Binding a mixed acidic and hydrophobic surface of MraZ

This site on the transcriptional regulator MraZ from Chitinivibrio alkaliphilus posed a problem of mixed chemistry. Phenylalanine and leucine side chains lay among aspartates and glutamates, next to a stretch of small and polar residues. A binder had to cover the oily patches without stranding the charges beside them. The starting design was a 93-residue minibinder with two helices joined by a loop.

Target sequence: MIVGDSVINRFIGTYEYSVDSKGRVNVPAKFRRSIDSCSDTTLYIRMAPNNALWIYPEDVWQAEAEKLARLPKTPKNLKYYSMVYRSMTDSVIDSQGRITISGKQLSHVGTASKVALVGMGDFIEVIHPDALVQDTEDFDELFYSAAAEFEHE

Starting design: HMTEEEKKERRKKLLELAEKLFDFAFESFERRRKYLEENAKLAIKMAKNGDLDVADAFNIMRNSLKYFRDWMEKMIERLEAAIEFLERVARKL

Computed backbone of the complex, before any changes:
Amino acid sequence: MIVGDSVINRFIGTYEYSVDSKGRVNVPAKFRRSIDSCSDTTLYIRMAPNNALWIYPEDVWQAEAEKLARLPKTPKNLKYYSMVYRSMTDSVIDSQGRITISGKQLSHVGTASKVALVGMGDFIEVIHPDALVQDTEDFDELFYSAAAEFEHE
Amino acid sequence: HMTEEEKKERRKKLLELAEKLFDFAFESFERRRKYLEENAKLAIKMAKNGDLDVADAFNIMRNSLKYFRDWMEKMIERLEAAIEFLERVARKL
């Protein structure tokens, strides 16, 4: 495998979008260009840990599905396998650049009004916007700057 | 060793940084409060209209409250640090 291939840098960046009454949400133009370069533009959406969704392009989902199929068939792993597939929907990006998130998936994320789409390299994560900790990190940067300037003198 | 002009400039910079810090904190709080309100109201509206299962609407409300609580816990830690810092500043003025 060659490290640094475009597959592992397909999705980078964080975007916030409103969700409409039908559960549709924009996909950033930057992400759509990466998806449009694939032979199959179907996206697979599953529920993920920490109240997130993970959205996979076809090729990435195929690799993940093979990993799931190879898990030992313990009761724990069979329950996990079932949870993943029962939570899963597929969606094609519509002519307006949007995908559909189900009501059950919105409930899992804990939002009806807005989501954050986070590029995770080869997949997209969907989370509640308040799960982003950037504001606390920005606060810390500002605060430590102020404290450091004062304490140095 | 600082001159009186250097001390005045340092105090001006500290006040400017404090202003930015408070403005940022207020903006962050208002944004999160607004999302909590919008989520709760929309989830209730969608459930009343039949666009969302009632159980899912309550789940959204519960999860929104958990996110707000988690953020508040993190901000309490920062508030305590800011209080301690301001106490040190006050003693040096």

All structures and contacts described here, and every gain, loss or lack of effect, were computed rather than measured. Each trial was made from the best design so far and compared with it.

Trial 1 combined R10F and F24V in the binder's first helix with I60K in its second. On the target, Arg10 had touched Phe150 and paired with Glu153, Phe24 had covered Asp135, Asp138, Phe139 and Leu142, and Ile60 had rested on Leu106, Ser107, Gly110 and Thr111. Predicted binding was essentially unchanged, and the starting design was retained. Phe10 kept only Phe150, Val24 grazed Leu142, and Lys60 hydrogen-bonded to the backbone of Thr111. Gains and losses may have cancelled.

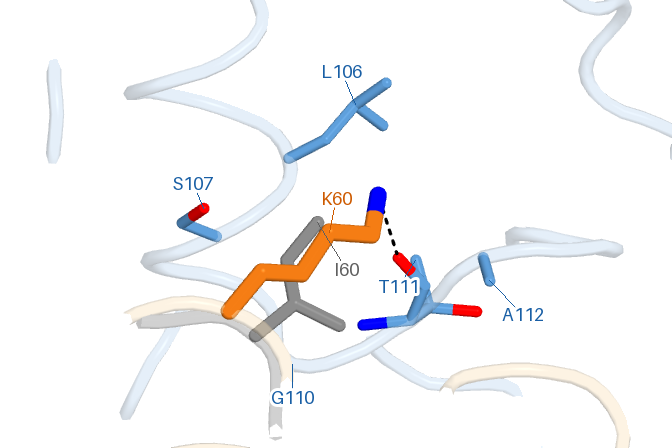
The binder's I60K change near target Leu106, Ser107, Gly110, Thr111 and Ala112, with the old side chain gray, the new one orange and the target's residues blue. The close-ups each come from a single predicted structure, whose polar contacts are dashed; some don't hold up in repeat predictions, and the text doesn't count them.

Trial 2 made F24L alone, replacing the ring that lay against the target's Asp135, Asp138, Phe139 and Leu142. Predicted affinity increased greatly, and the change was kept. Leu24 left Asp135 but held the other contacts, while the binder's Met46 and Asp51 reached target Ser21 and Lys22. Leucine may have let the helix settle better than the bulky ring did, while still reaching a surface that the shorter valine had mostly missed.

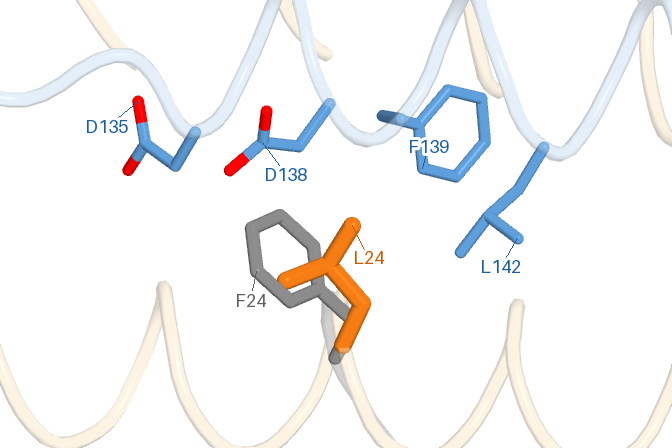
The F24L change beside target Asp135, Asp138, Phe139 and Leu142.

Trial 3 introduced S28K, R32W and L42Y along the first helix. Ser28 had touched the target's Asp135, Arg32 had formed salt bridges with Asp130 and Asp135, and Leu42 had sat against Ala112 and Ser113. The variant ranked about level and was set aside. Lys28 paired with Asp135 and Asp138, Trp32 lay on His128, Leu132 and Val133, and Tyr42 kept the leucine's partners. The new salt bridges may simply have replaced the old ones.

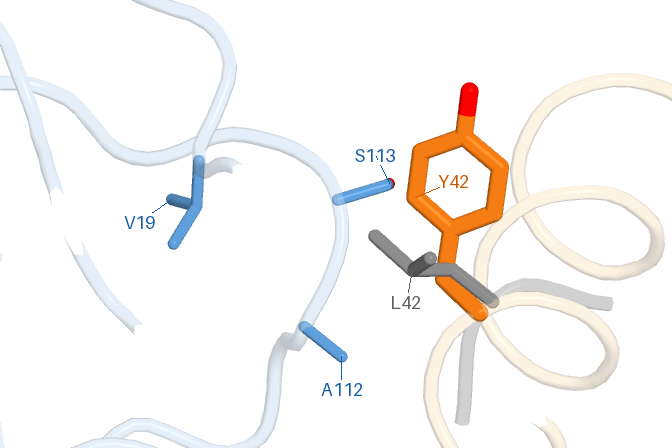
The L42Y change with target Val19, Ala112 and Ser113.

Trial 4 paired L17F with L42Q. The binder's Leu17 had contacted target Ser145, Ala146 and Glu149, and Leu42 had contacted Ala112 and Ser113. This was a better predicted binder, and both changes were carried forward. Phe17 lay against Leu142, Phe143 and Ala146, while Gln42 kept its neighbors and added a hydrogen bond to the backbone of target Val19. An amide plausibly suited this polar edge, although the trial did not separate the two changes.

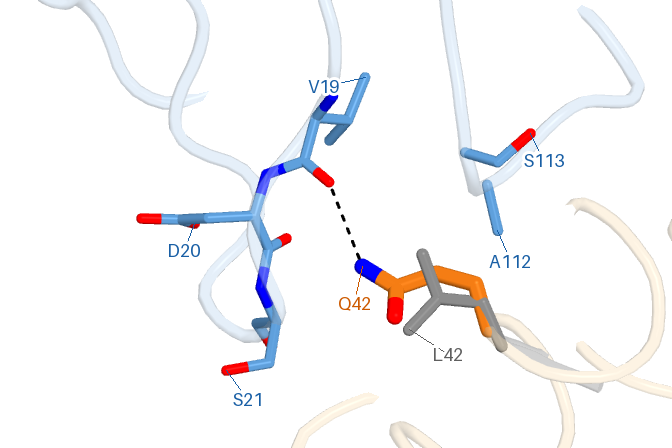
The L42Q change among target Val19, Asp20, Ser21, Ala112 and Ser113.

In trial 5, F17T removed the binder ring that touched the target's Leu142, Phe143 and Ala146. Predicted binding stayed about the same, so Phe17 remained. Of those partners, threonine reached only Ala146. The ring therefore seemed dispensable, which hinted, without proving it, that Gln42 had mattered more in the preceding gain.

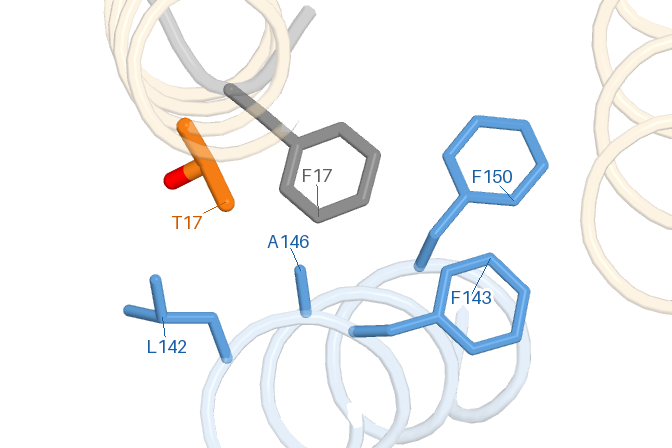
The F17T change near target Leu142, Phe143, Ala146 and Phe150.

Trial 6 tested R32H, where the binder's arginine had touched target Val133 and paired with Asp130 and Asp135. The change was predicted to make little difference and was not adopted. His32 hydrogen-bonded to Asp135, while the binder's Trp71 lost its own bond to that residue. As with the earlier tryptophan, the result suggested that salt bridges from position 32 were not essential.

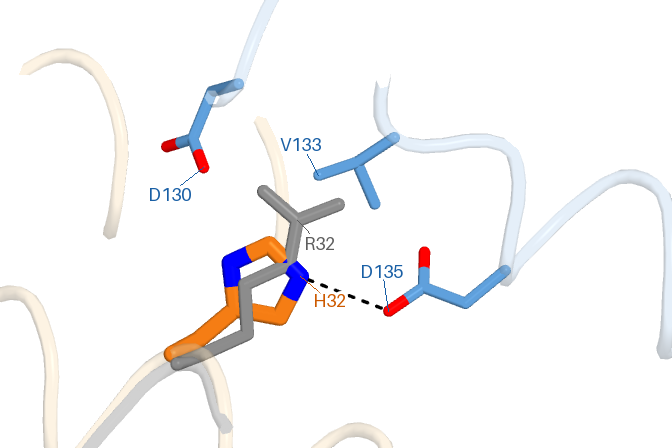
The R32H change with target Asp130, Val133 and Asp135.

Trial 7 placed N59L, R78H and R88D in the second helix. Asn59 had hydrogen-bonded to the target's Ser107, Arg78 had lain on Thr136 and Phe139 while pairing with Asp140, and Arg88 had paired with Glu151. The variant ranked lower and was dropped. Leu59 only brushed Ser107, His78 kept its packing but offered Asp140 a hydrogen bond in place of a salt bridge, and Asp88 had no lasting contact. Removing positive charge opposite an acidic helix was a likely cost, though no single change could be blamed.

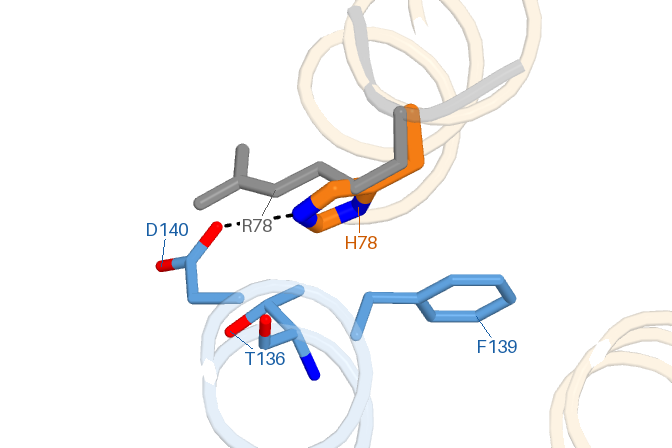
The R78H change beside target Thr136, Phe139 and Asp140.

Trial 8 made Y67R in the second helix, where tyrosine had rested on the target's His128 and Asp130. Predicted binding was improved, and Arg67 joined the best design so far. It touched the same residues, while the binder's Trp71, Arg78 and Leu79 gained packing on Asp135, Asp140 and Phe139, respectively. A flexible, positive side chain may have suited the acidic surroundings, but it formed no salt bridge in this model, so its own contacts did not explain the gain.

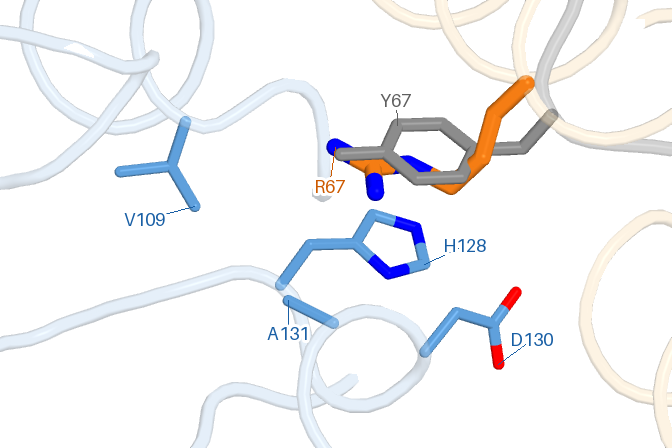
The Y67R change with target Val109, His128, Asp130 and Ala131.

Trial 9 changed only R78M. The binder's arginine had stretched over target Thr136 and Phe139 to form a salt bridge with Asp140. The substitution was predicted to impair binding, and Arg78 stayed. Methionine lay on Phe139 and Phe143 but left Asp140. Together with the histidine variant, this suggested that position 78 needed a positive charge as well as a chain that could pack.

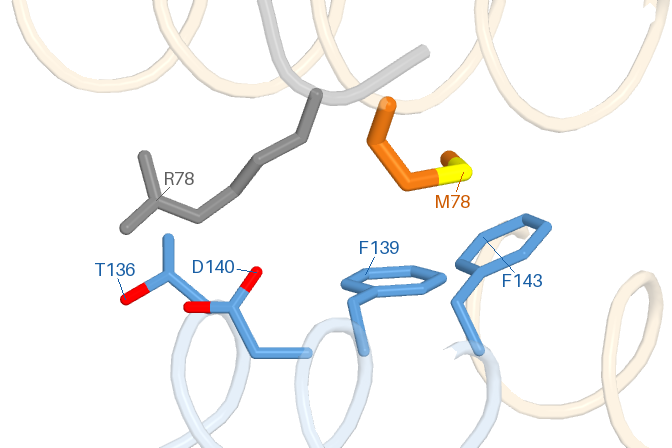
The R78M change near target Thr136, Phe139, Asp140 and Phe143.

Trial 10 brought together F17Y, Y35M and M46F in the first helix. Phe17 had touched the target's Phe143, Ala146 and Phe150. Tyr35 had hydrogen-bonded to Thr111 and the Lys114 backbone and packed on Lys114, His128 and Pro129, while Met46 had touched Ser21. Predicted affinity increased, and all three changes were kept. Tyr17 spread across Leu142, Ser145, Ala146, Glu149 and Phe150, Phe46 covered Asp20, Ser21 and Ala112, and Met35 retained only His128. Broader coverage at both ends of the helix may have outweighed the lost hydrogen bonds, including that from Gln42 to Val19, but the credit could not be divided.

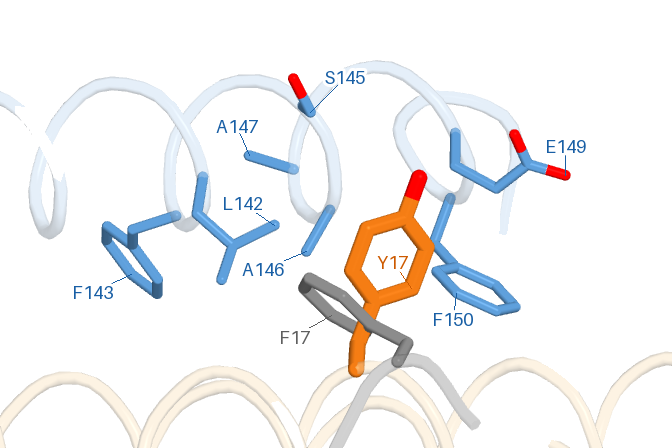
The F17Y change along target Leu142, Phe143, Ser145, Ala146, Glu149 and Phe150.

Trial 11 made L21D, at a binder leucine nestled against the target's Phe139, Leu142 and Phe143. The result was a far poorer predicted binder and was discarded. Asp21 touched Phe143 and hydrogen-bonded to the backbone of Tyr144, Ser145 and Ala146, while the binder's Tyr17 lost Leu142 and Phe150. Placing a carboxylate in a hydrophobic patch on an already acidic helix probably disturbed the fit.

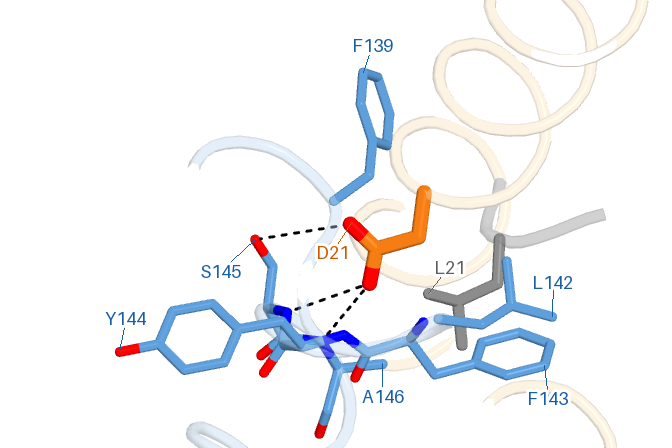
The L21D change with target Phe139, Leu142, Phe143, Tyr144, Ser145 and Ala146.

Trial 12 combined L21W with A43F in the first helix and L52H in the loop. Leu21 had packed on target Phe139, Leu142 and Phe143, whereas Ala43 and Leu52 had only skimmed Ala112 and Gly103, respectively. Predicted binding was sharply reduced, and none of the changes was kept. Trp21 lost Phe143, Phe43 found no stable partner, and His52 contacted target Ser21 and Lys22. The binder's Tyr17 also came away from Ser145, Glu149 and Phe150. Tryptophan may have been too large for the leucine's place, though the other changes could have contributed.

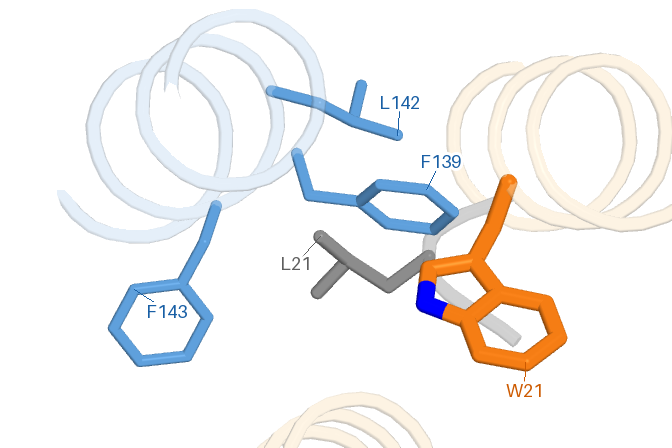
The L21W change against target Phe139, Leu142 and Phe143.

Trial 13 tested N63R in the second helix, where asparagine had hydrogen-bonded to the backbone of target Ser107. The ranking hardly moved, and Asn63 was retained. Arginine made the same bond and also touched Gly110, suggesting that either donor could serve and that the added charge offered little here.

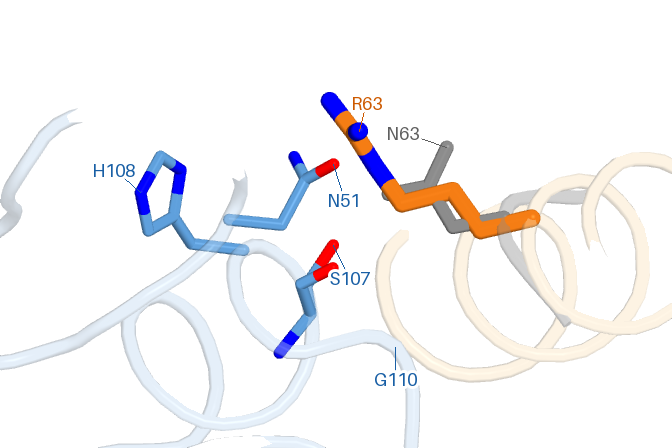
The N63R change near target Asn51, Ser107, His108 and Gly110.

Trial 14 made K13T in the first helix. Lysine had packed on the target's Glu149 and Phe150 and formed a salt bridge with Glu149. Predicted affinity held roughly steady, and the change was not taken up. Threonine still touched both residues without the salt bridge. That pairing may have been worth little, or may have been offset by a new one between binder Arg67 and target Asp130.

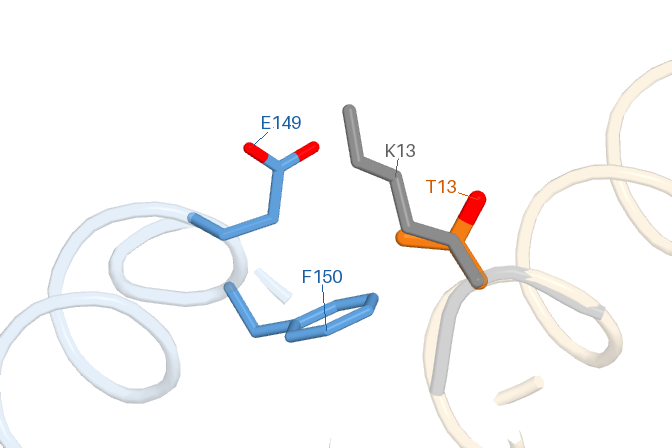
The K13T change beside target Glu149 and Phe150.

Trial 15 joined R67F and F85N in the second helix. Arg67 had touched the target's His128, and Phe85 had covered Phe143, Ala146 and Ala147. The variant ranked far lower and was rejected. Phe67 lay on target Asn51 and His128, while Asn85 scarcely reached Phe143. Uncovering the hydrophobic patch was a plausible cause, as was returning to a ring at position 67, where arginine had outranked tyrosine.

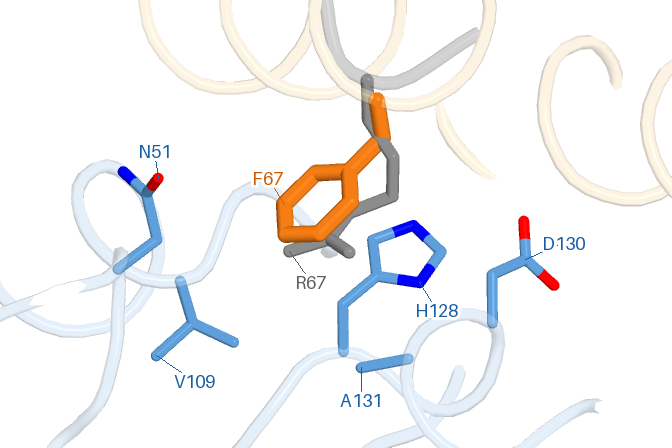
The R67F change with target Asn51, Val109, His128, Asp130 and Ala131.

The best design overall came from trial 10 and carried L17Y, F24L, Y35M, L42Q, M46F and Y67R relative to the start. It ranked far higher than the starting design, and its interface was predicted with confidence.

Final design: HMTEEEKKERRKKLLEYAEKLFDLAFESFERRRKMLEENAKQAIKFAKNGDLDVADAFNIMRNSLKRFRDWMEKMIERLEAAIEFLERVARKL

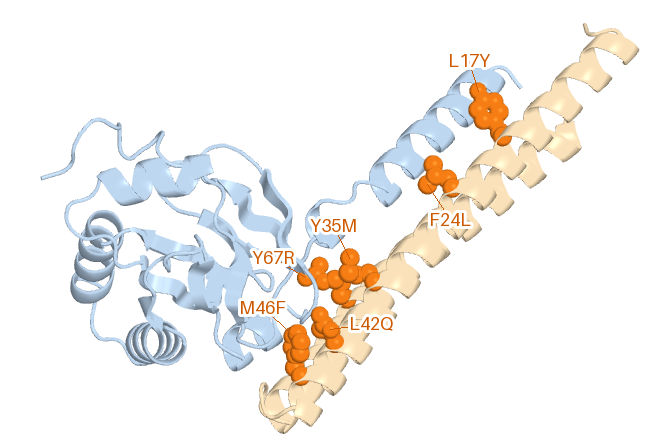
The whole final complex, with the target pale blue, the binder pale orange and the side chains that differ from the start as orange spheres.

The predictions favored hydrophobic side chains of the right size along the target's Phe139, Leu142, Phe143 and Phe150. Leucine at binder positions 21 and 24 had the clearest support, and Phe85 probably helped. Around this patch they favored Arg78 opposite target Asp140, and arginine over a ring at position 67, near His128 and Asp130. Tyr17, Met35, Gln42 and Phe46 were supported only in combination, while positions 13, 17, 32 and 63 tolerated substitution. The predictions argued against an acid at position 21 and against removing the charge at 78. Less certainly, they also disfavored a bulky ring at 21 and a small polar residue at 85.